NlpC/P60 family protein, from Anaerospora: MVRQDNNFIGIPWKFNGRDKNSGVDCIGLLVEFYKIHQWQPSFDDGKLIDREWFVKEKYRMLRYFIKYFEKTRSIAALEYGDIVLFEVYGEHHTGIYLEYDKFLSTFPPKNAAVTSSSFIDRLSYWGQFFVCGFKRRKAGE
Starting minibinder: NIRKFFRQAVEVIRRRQDSDTLKSVFQYLARHFESEFEKSDNDGGERREFRRLLRELKRVYRRKLRELRRR

Everything below, structures and binding effects alike, is estimated from computed models, and none of it has been tested at the bench.

### Mutant 1: I2M and L29F

Both positions are on the binder's helices. Ile2, in helix 1, sat against target Tyr89, and Leu29, in helix 2, against target Trp126. Predicted affinity was about the same, so the starting design remained the incumbent. Phe29 now reached target Val88, Trp126 and Phe129, but Met2 hardly met Tyr89, and Val12 lost Trp126 and Phe129. The gains and losses may simply have offset each other.

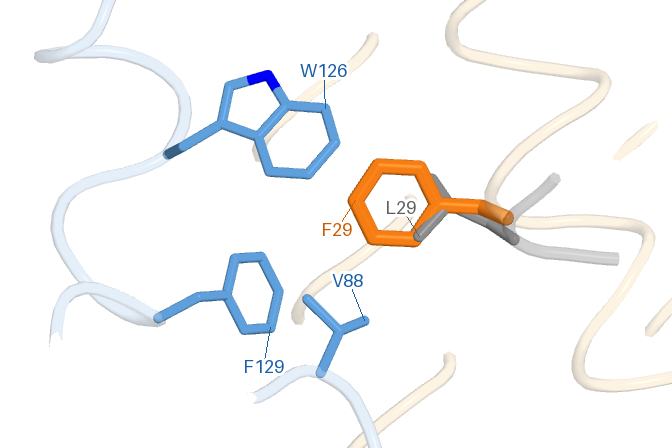
L29F in close-up, with the old side chain gray, the new one orange, and target Val88, Trp126 and Phe129 blue. Only one of the repeated predictions is pictured each time, with dashes for its possible hydrogen bonds; the description keeps to bonds found in a majority of the models.

### Mutant 2: E11Q and R16D

Glu11, in helix 1, hydrogen-bonded to target Gln128. Arg16, in the loop between the helices, formed a salt bridge with target Asp121 and lay against Tyr125. This mutant was predicted to impair binding badly, and the incumbent stayed. The model gave no reliable docked arrangement, so there are no new contacts to read. R16D put a negative charge where the partner was already negative, and that repulsion is a likely contributor.

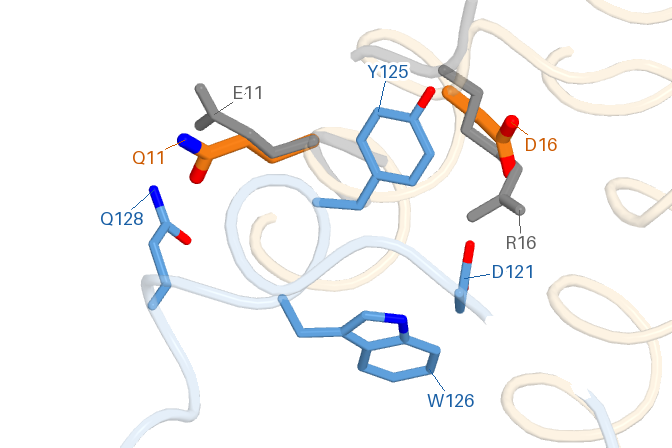
R16D and E11Q laid onto the earlier design's pose, with target Asp121, Tyr125, Trp126 and Gln128.

### Mutant 3: Y28F and S35R

Tyr28, in helix 2, touched target Val88, Phe107 and Trp126. Ser35, further along the same helix, had no steady contact. Together the mutations were predicted to improve binding, and both were carried forward in a new incumbent. Phe28 kept its old neighbors and added His93 and Pro108, while Arg35 formed a salt bridge with Glu91. Losing the Tyr hydroxyl probably suited this largely hydrophobic patch, though the pair was never split to show which mutation mattered.

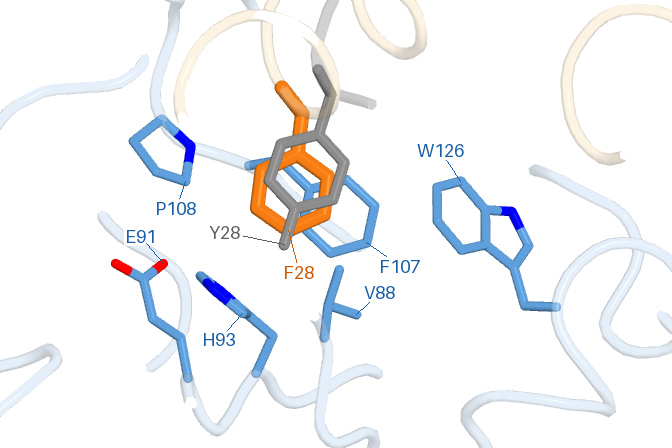
Y28F in close-up, with target Val88, Glu91, His93, Phe107, Pro108 and Trp126.

### Mutant 4: Q8F and T21I

In helix 1, Gln8 hydrogen-bonded to target Gln128 and also lay on Phe129. Thr21, at the start of helix 2, touched Phe119. Predicted affinity was lower, and the incumbent held. Phe8 gained Trp126 and Ile21 kept Phe119, but the hydrogen bond to Gln128 was gone, as were contacts made by Ile2, Val12 and Gln17. Phe cannot replace Gln's polar side-chain bond, which may be part of the cost.

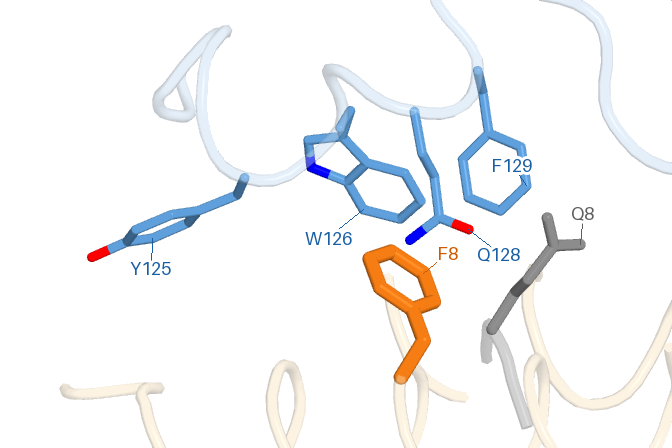
Q8F in close-up, with target Tyr125, Trp126, Gln128 and Phe129.

### Mutant 5: E11R and S24H

Glu11 now only grazed target Gln128, and Ser24, in helix 2, rested on Phe119. Binding was predicted to be essentially unchanged, so neither mutation was kept. Arg11 hydrogen-bonded to Gln128, and His24 did the same with Ser116 and Ser117 while still touching Phe119. Against that, Gln8 lost its bond to Gln128 and Glu36 its bond to Tyr89, which could explain why the new contacts brought no net gain.

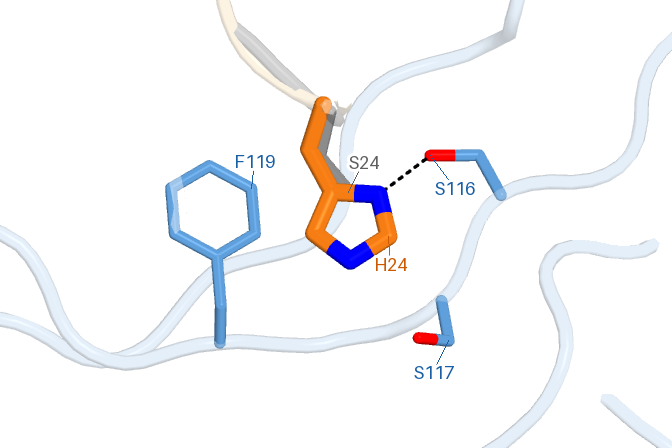
S24H in close-up, with target Ser116, Ser117 and Phe119.

### Mutant 6: R16M and E34K

Arg16 still held its salt bridge with target Asp121, and Glu34, in helix 2, lay along Lys110. Swapping both was predicted to impair binding severely, and the incumbent was untouched. No trustworthy pose emerged. The likely trouble is electrostatic: Met16 has nothing to pair with Asp121, and Lys34 would bring a second positive charge close to Lys110. The two effects cannot be separated here.

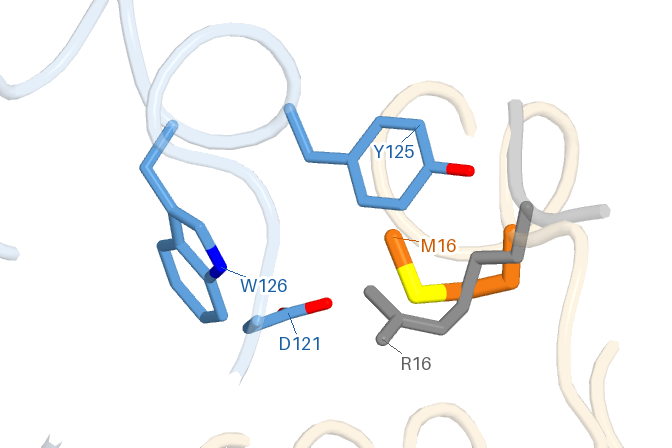
R16M laid onto the earlier design's pose, with target Asp121, Tyr125 and Trp126.

### Mutant 7: Q8Y and R16Y

Here Gln8, bonded to target Gln128, and Arg16, paired with target Asp121, both became Tyr. Predicted affinity was far lower, and the incumbent stood. The model could not place the binder with any confidence. An aromatic ring is a poor stand-in for a flexible polar chain facing Asp121, which may have hurt, but Q8Y could equally share the blame.

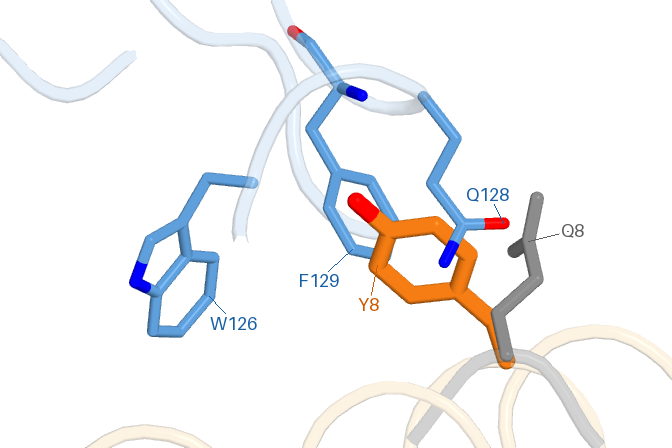
Q8Y laid onto the earlier design's pose, with target Trp126, Gln128 and Phe129.

### Mutant 8: R31K and E36R

Two helix 2 residues changed. Arg31 formed a salt bridge with target Glu91 and touched Pro108 and Lys110, while Glu36 hydrogen-bonded to Tyr89. The change was predicted to impair binding by a wide margin, leaving the incumbent in place. The model offered no dependable pose. Lys31 would keep the positive charge, so charge loss there is not the answer, and the contacts do not show which mutation did the damage.

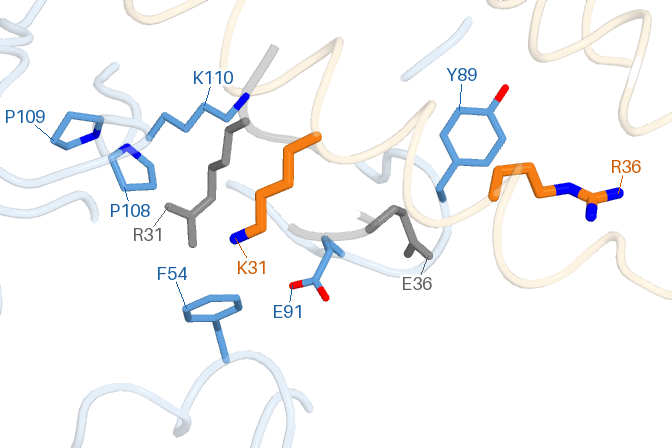
R31K and E36R in close-up, with target Phe54, Tyr89, Glu91, Pro108, Pro109 and Lys110.

### Mutant 9: E11K and E34A

Glu11 barely met target Gln128, whereas Glu34 lay against Lys110. This mutant was predicted to impair binding, and the incumbent stayed. Lys11 found no steady partner. Ala34 still touched Lys110, but without a negative charge to offer it, which is a plausible reason for the loss. Backbone and side-chain bonds from Gln17 and Glu36 also disappeared.

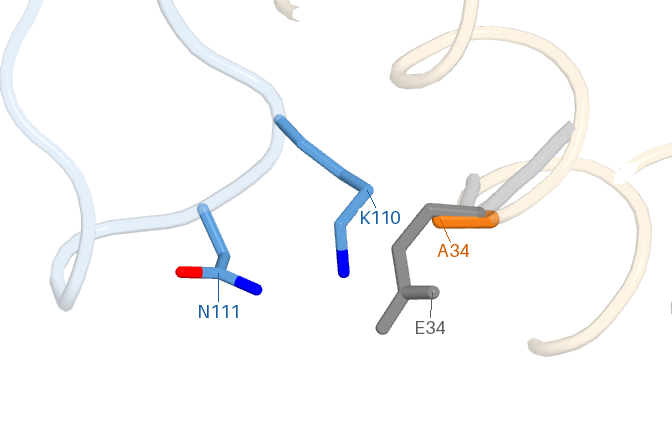
E34A in close-up, with target Lys110 and Asn111.

### Mutant 10: F5V and E36D

Phe5, in helix 1, was lodged against target Val88, Tyr89 and Phe129. Glu36 bonded to the same Tyr89 from helix 2. Predicted affinity fell sharply, and neither mutation was kept. The binder had no settled position in the model. Val is smaller than Phe and has no ring, so it probably left this aromatic patch poorly covered, though E36D may have contributed.

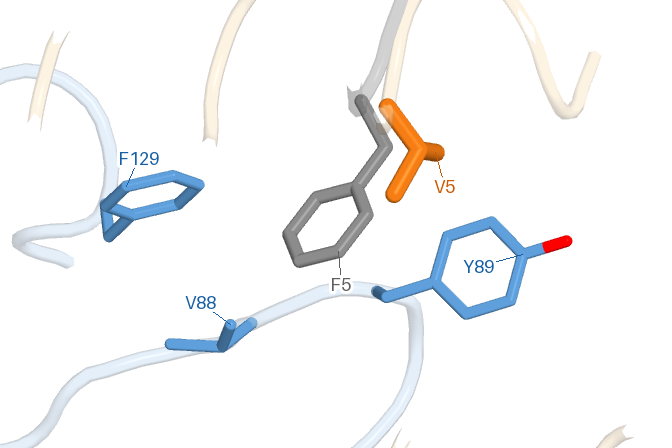
F5V laid onto the earlier design's pose, with target Val88, Tyr89 and Phe129.

### Mutant 11: Q27S and R35Q

Gln27, in helix 2, bonded to the backbone of target Lys110 through both its own backbone and its side chain, and touched Val114. Arg35 held its salt bridge with Glu91. Predicted affinity came out about level, and the incumbent was retained. Ser27 kept a side-chain bond to the Lys110 backbone, while Gln35 only brushed Glu91. That surviving bond may have cushioned the change, and the Arg35 salt bridge looks less than essential.

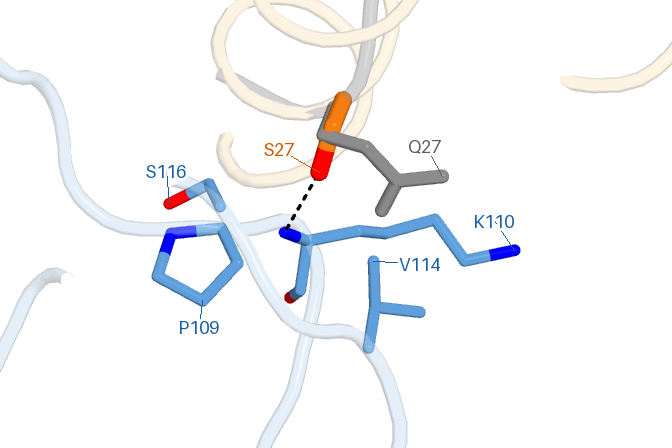
Q27S in close-up, with target Pro109, Lys110, Val114 and Ser116.

### Mutant 12: F28M and R31Q

Phe28 contacted target Val88, His93, Phe107, Pro108 and Trp126, and Arg31 was paired with Glu91. Binding was predicted to be badly impaired, so the incumbent carried on. Met28 lost His93 and Pro108, and Gln31 lost Glu91, keeping only a faint touch on Lys110. A flexible chain in place of a flat ring and a lost charge pair are both reasonable suspects.

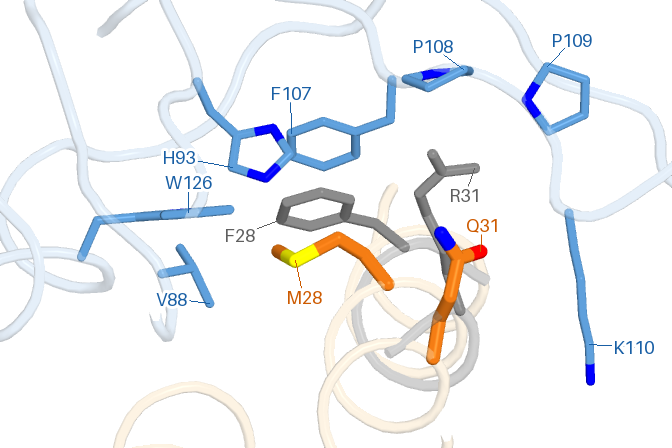
F28M and R31Q in close-up, with target Val88, His93, Phe107, Pro108, Pro109, Lys110 and Trp126.

### Mutant 13: L29V and A30S

These neighbors in helix 2 face different partners: Leu29 met target Trp126, and Ala30 met Lys110. Although both swaps look mild, predicted affinity was much lower, and the incumbent remained. No reliable pose was found. Val offers Trp126 less hydrophobic bulk than Leu, which may matter, but nothing here isolates it from A30S.

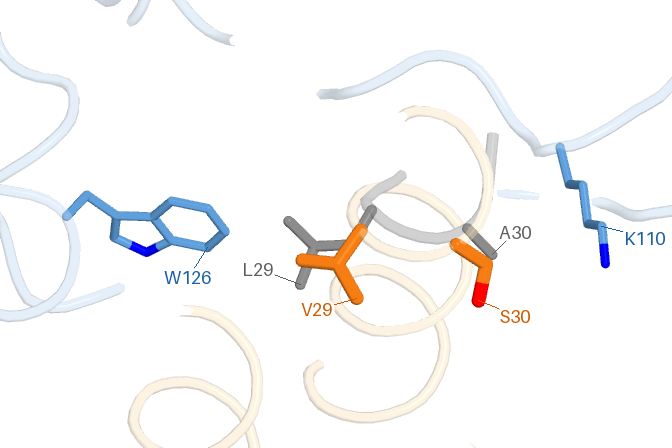
A30S and L29V in close-up, with target Lys110 and Trp126.

### Mutant 14: F28I and E34L

Phe28 still filled the patch around target Phe107 and Trp126, and Glu34 still lay on Lys110. Replacing them with two greasy aliphatics was predicted to impair binding heavily, and the incumbent kept its place. The model did not settle on a pose. Ile is hydrophobic but not aromatic, so greasiness alone may not satisfy this patch. E34L also removed a negative charge beside Lys110.

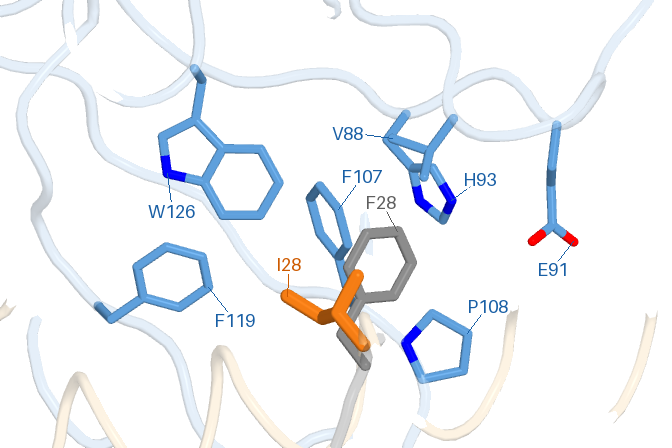
F28I in close-up, with target Val88, Glu91, His93, Phe107, Pro108, Phe119 and Trp126.

### Mutant 15: R16Q and S24H

Arg16 formed its salt bridge with target Asp121 and touched Tyr125, and Ser24 rested on Phe119. Predicted affinity was higher, and both mutations passed into a new incumbent. Gln16 hydrogen-bonded to Asp121. His24 touched Ser116, Ser117 and Phe119, and bonded to both the side chain and backbone of Ser117. The added polar contacts are a likely reason. S24H had been about neutral alongside E11R, so the gain cannot be credited to it alone.

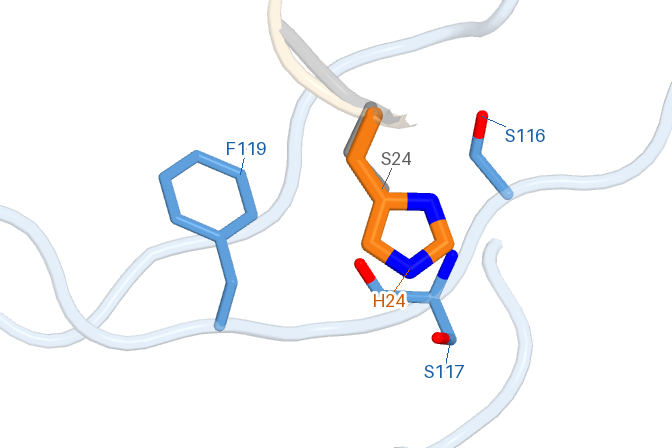
S24H in close-up, with target Ser116, Ser117 and Phe119.

### Mutant 16: V12R and F28H

Val12, in helix 1, lay on target Trp126, which Phe28 also touched from helix 2. The pair was predicted to impair binding drastically, and the incumbent stayed. The result was a model without a credible pose. Both mutations put more polar side chains against a hydrophobic surface, which probably counted against them.

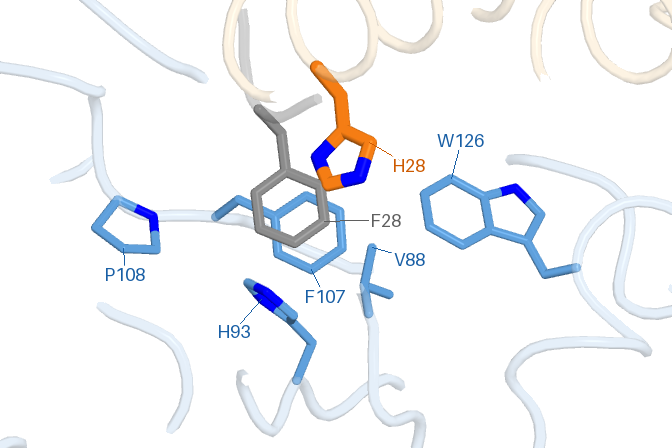
F28H in close-up, with target Val88, His93, Phe107, Pro108 and Trp126.

### Mutant 17: F5V and E34H

Phe5 again covered target Val88, Tyr89 and Phe129. Glu34 touched Lys110 and now hydrogen-bonded to Asn111. Predicted affinity dropped steeply, and the incumbent was kept. Once more the docking was unresolved. The smaller, ringless Val is a likely culprit, as F5V had also failed alongside E36D, but E34H may have added to the loss.

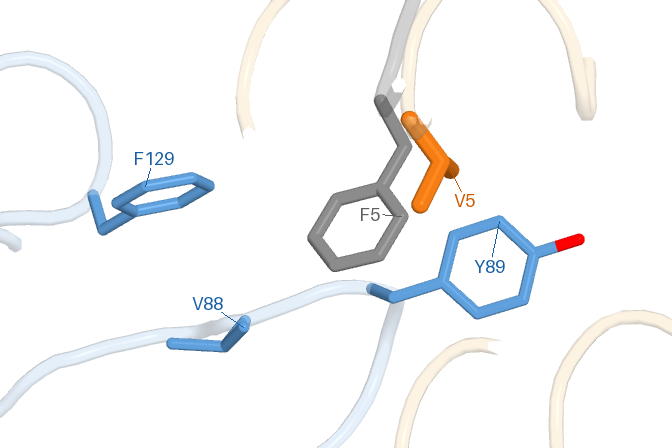
F5V laid onto the earlier design's pose, with target Val88, Tyr89 and Phe129.

### Mutant 18: E11R and E36G

Glu11 had no steady contact, while Glu36 lay against target Tyr89. Binding was predicted to be much impaired, with no change of incumbent. Arg11 just grazed Gln128 and Gly36 just grazed Tyr89; Ile2 lost Tyr89 too. E11R had been tolerated beside S24H, so suspicion falls on E36G, since Gly has no side chain to cover Tyr89.

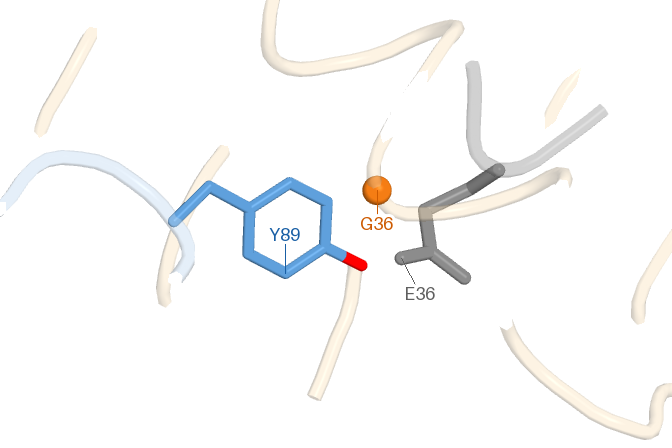
E36G in close-up, the old binder laid onto the new pose, with target Tyr89.

### Mutant 19: F5L and H24F

Phe5 touched target Val88, Tyr89 and Phe129, and His24 bonded to Ser117 while lying on Phe119. Predicted affinity was far lower, and the incumbent stood. Leu5 kept only Tyr89. Phe24 still touched Ser116, Ser117 and Phe119 but lost the hydrogen bonds, and Gln27 lost its bonds to Lys110. The likely reason is that neither replacement could do all of the old residue's work.

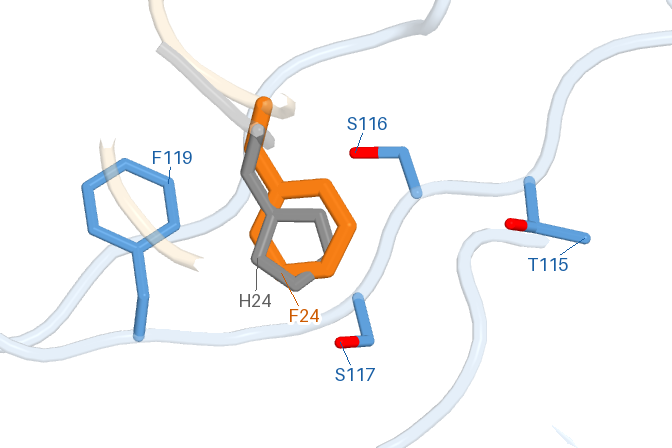
H24F in close-up, with target Thr115, Ser116, Ser117 and Phe119.

### The design that came out on top

The best design was the incumbent from mutant 15, carrying Y28F, S35R, R16Q and S24H. Its predicted affinity was far higher than the starting design's.

Final minibinder: NIRKFFRQAVEVIRRQQDSDTLKHVFQFLARHFEREFEKSDNDGGERREFRRLLRELKRVYRRKLRELRRR

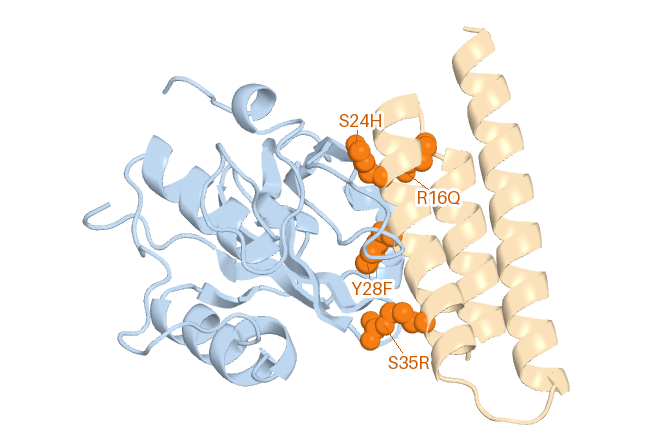
The whole final complex, target pale blue and binder pale orange, with side chains that differ from the start as orange spheres.

### What this target wants from a binder

The predictions favor aromatic rings at two positions. Phe5 covers target Val88, Tyr89 and Phe129, and every mutant with Val or Leu there did far worse. Phe28 fills the patch around Val88, His93, Phe107, Pro108 and Trp126, where Met, Ile and His all came with large losses. Val12 and Leu29 add hydrophobic contact with Trp126.

Around that core, polarity should match the target. Position 16 faces Asp121: Arg and Gln worked, while Asp, Met and Tyr came with severe losses. Position 34 sits by Lys110 and appears to favor Glu over Lys, Ala, Leu or His. Glu36 beside Tyr89 and Arg31 beside Glu91 also look worth keeping, as does a polar His24 near Ser116 and Ser117. Positions 11, 27 and 35 seem more forgiving, although E11K appeared in a weaker mutant.

What to avoid is shrinking the aromatics, placing like charges together, or trading polar contacts for grease. Because mutations came in pairs, most of these lessons are strong hints, not isolated effects.